Client: The target is a viral Holliday junction resolvase: MSNAAAAKGTRFETSIVKKLTELTGIKYIRVPLSGASTFAKGDIMIDLRSGKMSNYCIECKSYADDQITGNLLYPGGQVFDQWLEQTFRQATNMSSKPMLIFKKDRGKPIVALDFEVPEVVNQMRVTRKTGTVYLYLFDDVMPLIKDTLYK

The starting nanobody, numbered sequentially along its chain, is: QVQLQESGGGLVQPGGSLRLSCAASGDLSNLFNTGWYRQAPGHQRELVAVKFIGDRTYYTESVKGRFTISRDNARKMVYLQMNSLKPEDTAVYYCNAAVYSITGDDVSFEEYWGQGTQVTVSS

Predicted structure:
């Protein structure tokens, strides 16, 4: 991963931290790769000084190109599948629900959930070997599920 | 800064029970999780059970329903109750803890380990 790609990933994580904090009134923080422990997984968590813990293991991915394309129909090797595998595995390790947040350059954040939010009309259902996920724009879905984000 | 000391290991018959204890000392103000790992000869160390802040727990599949992790915050103790023990549970069991620190908008974790306690399940 280049230094430019790492910086882009950090800026994306920071922007999502700000969005979640603003949405919930609860401070979110980044989990930098160098600070991750054996079982503290995900890219973003709630500031533990709040006394609250996220119900989701949140993985953030920023990439130059759109990863939701017809190439998903081809066998093997798709980046989106790698993101899902990592997100689901990490969520299991944290005894949490999976949440993948990703964007392409100049795009808006998209959230992948393993459950449907039928109130959001603009959605995609994607069935992969890892499981079925439902994709939403962050700004469309997160206000509707914000009360489920922590306990 | 955190010290962990395990006890309670030993030899037990198949089907028996043991309770492992882990005494924690030092600066525990930012404790994130505590857990138990095990390592059998010739195998890599594997996660057995972890208890996070907020009462969330995780168990590896092979011990679900048989092992229970618990914590006594007043005594700074972590326990692993192991029931219905099998020969394949034979291993050195290690207590583990993660402590967090926050700098700005970033969190980091430090992990601490005990020295281990031997559990042997044999007839």
């Amino acid at each position: 991963m280049s230094n430019a790609a790492a910086a882009k990933g950090t800026r994306f994580e920071t922007s999502i931290v700000k969005k979640l904090t603003e949405l919930t009134g609860i401070k979110y923080i980044r989990v930098p790769l160098s600070g991750a422990s054996t079982f503290a997984k995900g890219d973003i968590m709630i500031d533990l000084r709040s006394g609250k813990m996220s119900n989701y293991c949140i993985e953030c991915k920023s990439y130059a190109d759109d990863q939701i394309t017809g190439n998903l129909l081809y066998p093997g090797g798709q980046v989106f599948d790698q993101w899902l595998e990592q997100t689901f595995r990490q969520a299991t390790n944290m005894s949490s629900k999976p949440m993948l947040i990703f964007k392409k350059d100049r795009g808006k954040p998209i959230v992948a959930l393993d459950f449907e939010v039928p109130e959001v009309v603009n959605q995609m259902r994607v069935t992969r070997k890892t499981g079925t996920v439902y994709l939403y724009l962050f700004d469309d879905v997160m206000p509707l599920i914000k009360d489920t984000l922590y306990k | 800064q955190v010290q962990l000391q395990e006890s309670g290991g030993g030899l037990v018959q198949p089907g028996g029970s043991l309770r492992l204890s882990c005494a924690a000392s030092g600066d525990l103000s930012n404790l994130f999780n505590t857990g138990w790992y095990r390592q059998a000869p010739g195998h890599q160390r594997e996660l057995v059970a972890v208890k996070f802040i907020g009462d969330r727990t995780y168990y590896t599949e092979s011990v679900k329903g048989r092992f229970t992790i618990s914590r006594d915050n007043a005594r700074k103790m972590v326990y692993l109750q192991m029931n219905s023990l099998k020969p394949e549970d034979t291993a050195v069991y290690y207590c583990n803890a993660a402590v967090y620190s926050i700098t700005g908008d970033d969190v980091s974790f430090e992990e601490y380990w005990g020295q281990g306690t031997q559990v042997t399940v044999s007839s």

Consultant: The structures are all computed, so every effect on binding is a prediction rather than a measurement.

Client: True or false: the candidate with glutamine in place of the binder's Gly54 is predicted to bind less tightly than the start.

Consultant: False; it is predicted to bind more tightly. Glycine at this CDR2 position makes no lasting contact. Glutamine lies against target Lys52 and hydrogen-bonds to the backbone of target Met53 and Lys151, which probably explains the gain. This becomes the running best.

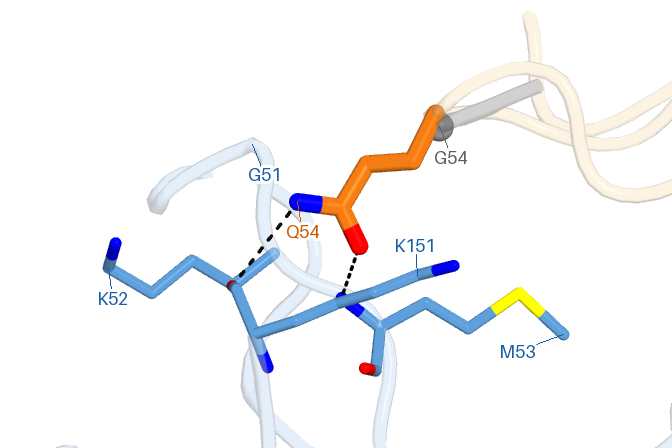
Glutamine (orange) in place of Gly54 (gray), with target Gly51, Lys52, Met53 and Lys151 (blue). Only one of the repeated predictions is pictured each time, with dashes for its possible hydrogen bonds; only those that persist from model to model count as bonds in the text.

Client: Is it true that threonine in place of Val50, valine in place of Phe52, aspartate in place of Gly104 and asparagine in place of Ser108 would leave binding unaffected?

Consultant: No, predicted binding drops sharply, and no reliable complex emerges. In CDR2, Val50 and Phe52 both meet target Phe39, and Phe52 also reaches target Met53 and Met94. Smaller or more polar side chains may cover this greasy patch poorly, though the CDR3 substitutions could contribute. None is kept.

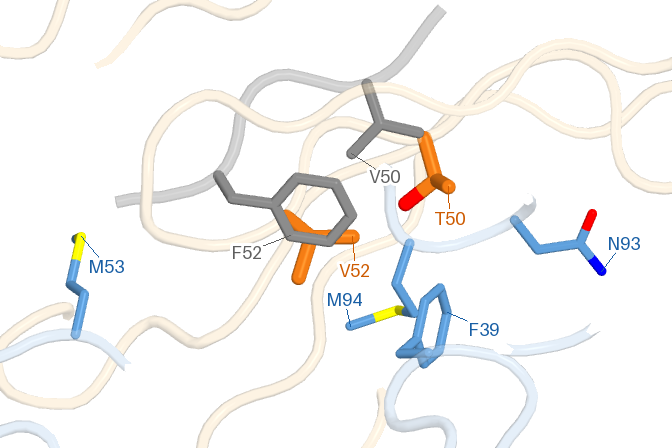
Valine in place of Phe52 and threonine in place of Val50, with target Phe39, Met53 and Met94.

Client: Is binding diminished with phenylalanine in place of Tyr58 and alanine in place of Gly104?

Consultant: Yes, greatly, in a prediction that cannot place the binder with confidence. Tyr58 in CDR2 rests on target Thr92 and Asn93, while Gly104 in CDR3 grazes target Lys27. These contacts do not explain so large a loss from such small changes. The running best stands.

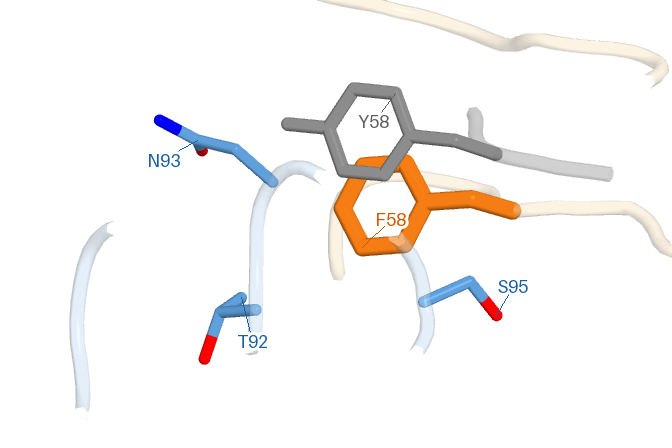
Phenylalanine in place of Tyr58, with target Thr92, Asn93 and Ser95.

Client: How would you describe the impact of lysine in place of Arg56, glutamine in place of Ile102, alanine in place of Gly104 and arginine in place of Val107?

Consultant: Strongly negative, most likely, with no dependable modelled arrangement, so all are dropped. Val107 in CDR3 sits among target Ile29, Val31 and Met45 and pairs its backbone with target Arg30. A long, charged arginine plausibly fits badly there, but its effect is not isolated.

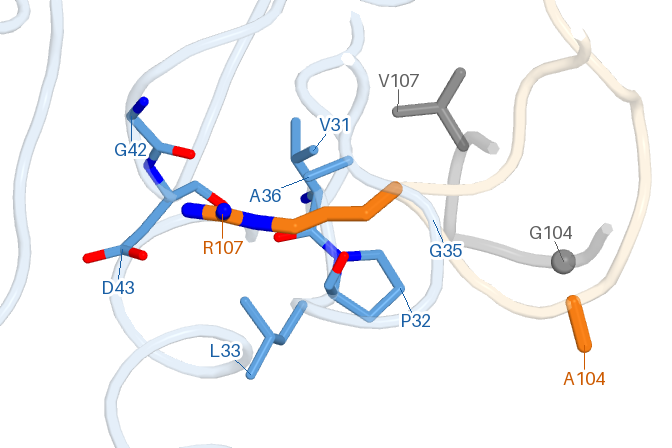
Arginine in place of Val107 and alanine in place of Gly104, laid onto the earlier pose, with target Val31, Pro32 and Asp43.

Client: True or false: phenylalanine in place of Tyr58 with threonine in place of Asp106 binds less tightly than the running best.

Consultant: False; predicted binding is roughly equal. Phenylalanine still meets target Thr92 and Asn93 without the hydroxyl. Threonine in CDR3 gives up a salt bridge to target Arg30 but stays against that residue and Pro32, suggesting the charge is dispensable. The running best is unchanged.

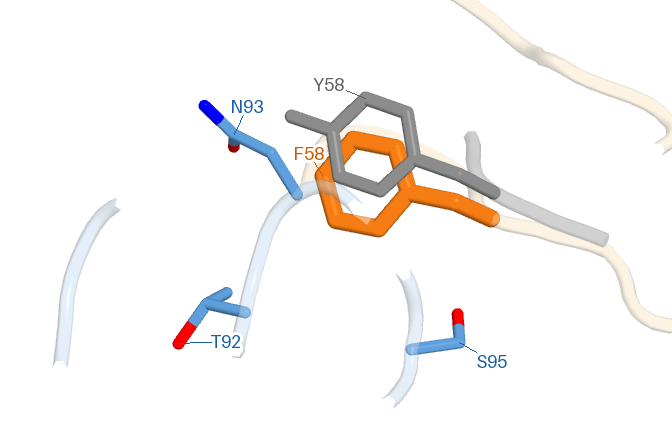
Phenylalanine in place of Tyr58, beside target Thr92, Asn93 and Ser95.

Client: Is it true that methionine in place of Phe32 and arginine in place of Gln54 would leave binding unaffected?

Consultant: No, computed binding falls steeply and the docking becomes uncertain. Phe32 in CDR1 lies against target Ala40, Leu48 and Met53, where a flexible methionine may replace a flat ring poorly. Arginine might also be repelled by target Lys52 and Lys151. Neither is kept.

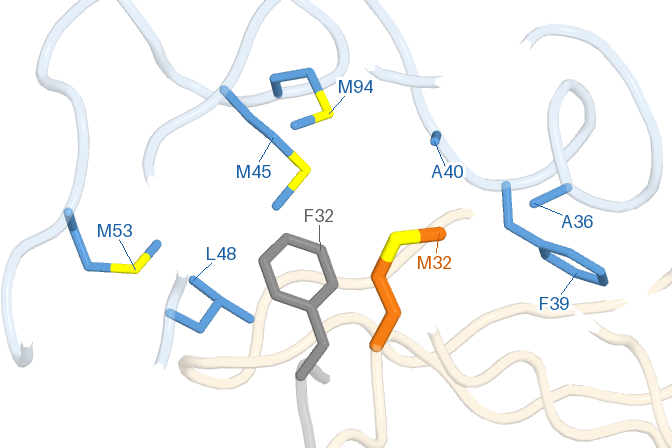
Methionine in place of Phe32, with target Phe39, Ala40, Leu48 and Met53.

Client: Is binding diminished with asparagine in place of Ala98 and threonine in place of Asp106?

Consultant: No, it is predicted to be enhanced, and both CDR3 substitutions enter the running best. Ala98 has no steady partner, whereas the longer asparagine reaches target Phe39. Threonine keeps target Pro32 but loses Arg30. Binder Phe32 and Phe109 also gain contact with target Phe39 as binder Tyr37 loses it, so the benefit may come from repacking around that ring.

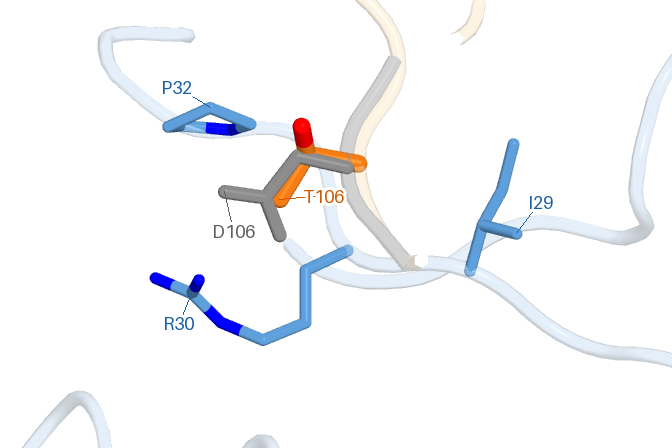
Threonine in place of Asp106, with target Ile29, Arg30 and Pro32.

Client: How would you describe the impact of serine in place of Asn33, glycine in place of Gln54, isoleucine in place of Thr57 and isoleucine in place of Asn98?

Consultant: Very negative, by prediction, so none is retained. Glycine forfeits glutamine's contacts with target Gly51, Lys52 and Met53. Binder position 57 loses its backbone hydrogen bond to target Ser95, and positions 33 and 98 no longer touch target Phe39. These losses probably add up.

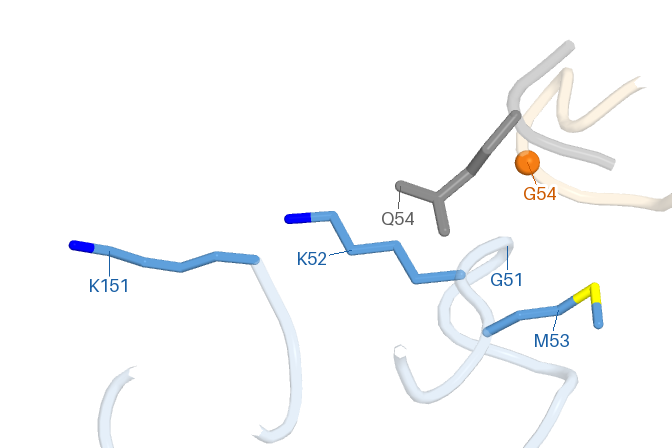
Glycine in place of Gln54, with target Gly51, Lys52 and Met53.

Client: True or false: methionine in place of Phe32, serine in place of Tyr58, glutamine in place of Gly104 and valine in place of Phe109 together weaken binding.

Consultant: True, predicted binding is far weaker, with no trustworthy placement, and the candidate is set aside. Phe109 in CDR3 meets target Phe39, Lys41, Met45 and Leu48, a surface it partly shares with binder Phe32. Removing both rings, along with that of Tyr58, plausibly hollows out the interface.

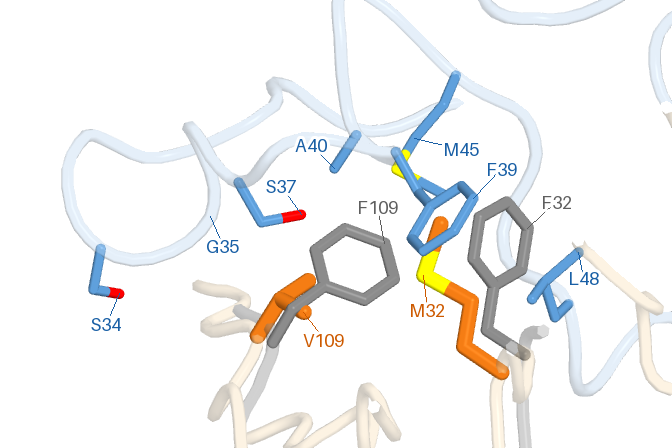
Methionine in place of Phe32 and valine in place of Phe109, with target Phe39, Met45 and Leu48.

Client: Is it true that serine in place of Asn33, phenylalanine in place of Tyr58, threonine in place of Ser101 and alanine in place of Gly104 would leave binding unaffected?

Consultant: No, binding is expected to rise, making this the running best. Ser33 and Thr101 have no stable partners, and Phe58 keeps target Thr92 and Asn93. Ala104 trades a backbone hydrogen bond to target Lys27 for glancing contact with it and Arg49.

Elsewhere, binder Phe32, Leu47 and Phe52 gain target Lys41, Asn93 and Phe39 respectively, while other contacts with Phe39 lapse. That resettling may help, but the cause is unclear. Phe58 and Ala104 fare badly as a pair in the earlier candidate, so their effect seems to depend on the surrounding sequence.

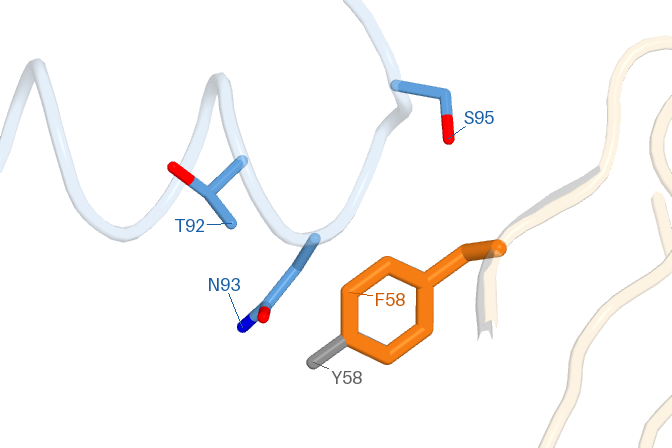
Phenylalanine in place of Tyr58, near target Thr92, Asn93 and Ser95.

Client: Is binding diminished with histidine in place of Asp105?

Consultant: Yes, predicted binding is severely diminished, leaving no convincing complex. Asp105 in CDR3 forms a salt bridge with target Lys27 and a backbone hydrogen bond with target Arg30. Histidine is bulkier and lacks the negative charge, so it probably loosens this anchor. Aspartate stays.

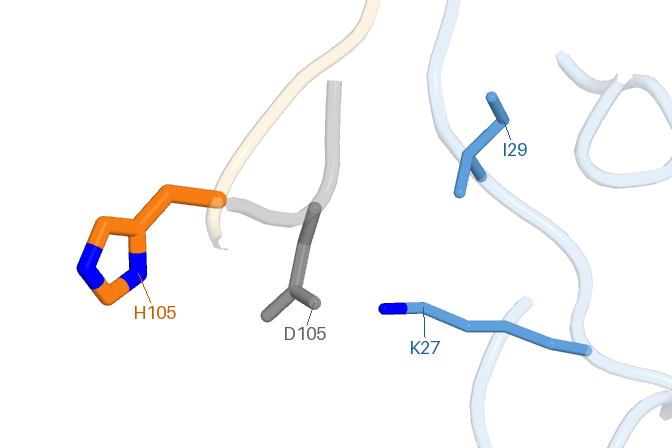
Histidine in place of Asp105, laid onto the earlier pose, with target Lys27 and Ile29.

Client: How would you describe the impact of alanine in place of Gln54 and histidine in place of Thr57?

Consultant: Negative, the predictions say, and neither is adopted. Histidine preserves the backbone hydrogen bond to target Ser95. Alanine only brushes target Gly51 and Met53 and cannot supply glutamine's hydrogen bond, making it the likelier cause.

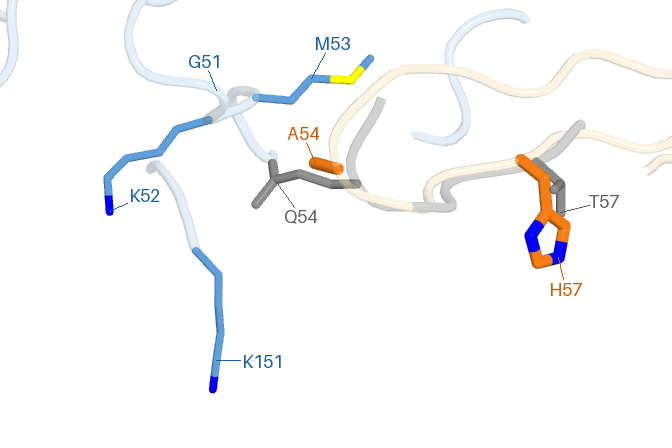
Alanine in place of Gln54 and histidine in place of Thr57, with target Gly51, Lys52 and Met53.

Client: True or false: leucine in place of both Phe52 and Ile53, glycine in place of Ala104 and serine in place of Asp105 give looser binding than the running best.

Consultant: True, modelled binding is much looser, and the binder's position is unresolved. The candidate removes both the ring against target Phe39, Met53 and Met94 and the charge facing target Lys27. Either could be costly, and nothing carries forward.

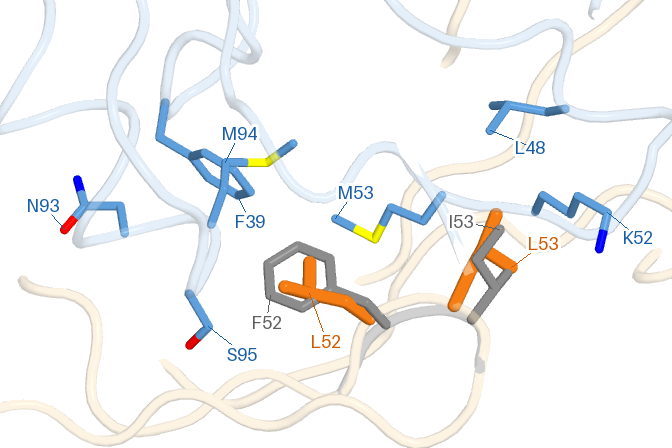
Leucine in place of Phe52 and Ile53, laid onto the earlier pose, with target Phe39, Met53 and Met94.

Client: Is it true that leucine in place of Ile53 alone would leave binding unaffected?

Consultant: No, predicted binding drops. Isoleucine in CDR2 sits against target Met53, whereas leucine only skims target Leu48, Lys52 and Met53. The two are equal in size and similarly greasy, so the position of the branch probably matters. Isoleucine stays.

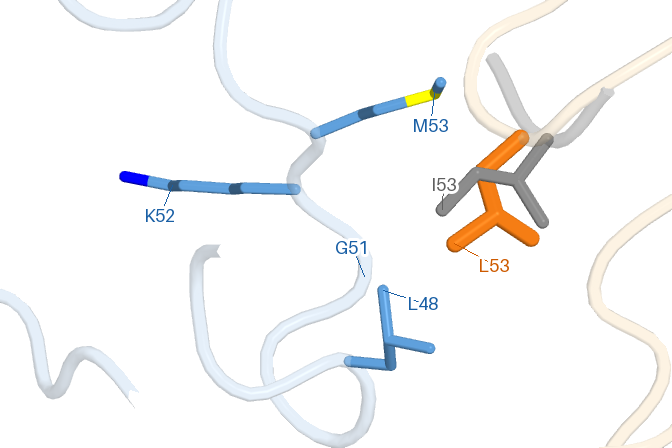
Leucine in place of Ile53, with target Leu48, Lys52 and Met53.

Client: Is binding diminished with isoleucine in place of Phe58 and phenylalanine in place of Ile102?

Consultant: Yes, heavily in the prediction, with no credible docking, so both are rejected. Ile102 in CDR3 fits against target Ile29, Leu48 and Arg49, where a ring may be too bulky. Isoleucine at 58 also removes a flat face from target Thr92 and Asn93. The two effects cannot be separated.

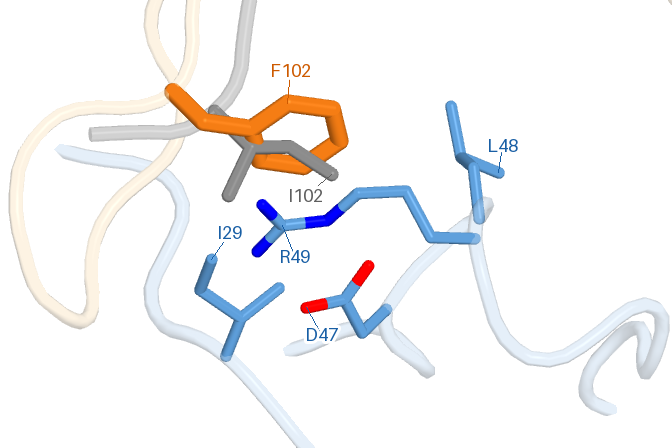
Phenylalanine in place of Ile102, with target Ile29, Leu48 and Arg49.

Client: How would you describe the impact of tyrosine in place of Arg56?

Consultant: Strongly negative, most likely, with no reliable computed complex. Arg56 in CDR2 lies along target Met53 and Ser95, hydrogen-bonding to target Ser96 and the backbone of Met53 and Ser54. A rigid ring with a lone hydroxyl probably cannot reproduce that network. Arginine stays.

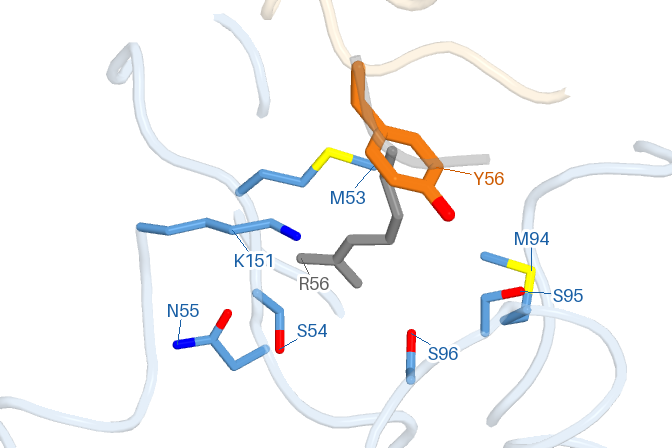
Tyrosine in place of Arg56, with target Met53, Ser54, Ser95 and Ser96.

Client: Which design is best overall?

Consultant: The one carrying Ser33, Gln54, Phe58, Asn98, Thr101, Ala104 and Thr106. It is predicted to bind far better than the start, with a confidently modelled interface: QVQLQESGGGLVQPGGSLRLSCAASGDLSNLFSTGWYRQAPGHQRELVAVKFIQDRTFYTESVKGRFTISRDNARKMVYLQMNSLKPEDTAVYYCNANVYTITADTVSFEEYWGQGTQVTVSS

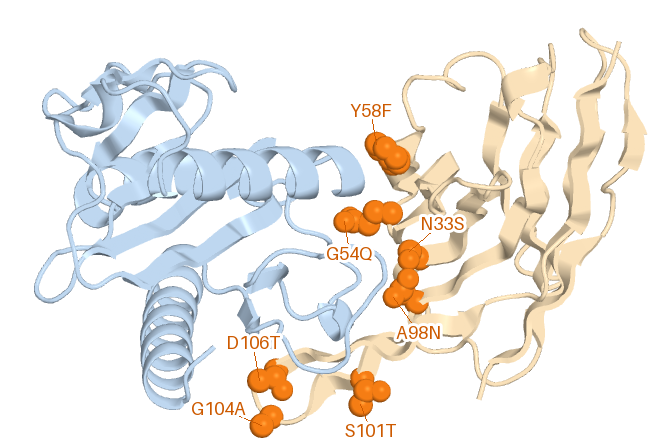
The final complex, with the target pale blue, the binder pale orange and side chains that differ from the start as orange spheres.

Client: What does this target want from a binder?

Consultant: In CDR2, the predictions favor long hydrogen-bond donors, Gln54 and Arg56, facing the target backbone around Met53, with beta-branched Ile53 against that same residue. In CDR3 they favor a negative charge at 105 opposite target Lys27, while 106 can do without one.

They also favor aromatic rings at binder positions 32, 52 and 109 over the target's hydrophobic surface of Phe39, Met45, Leu48, Met53 and Met94, another ring at 58, and aliphatic Ile102 and Val107 beside target Ile29. That evidence is less direct, because those positions change only in combinations.

The predictions argue against shrinking those rings, shortening Gln54, disturbing Ile53, Arg56 or Asp105, or bringing bulk or charge to 102 and 107.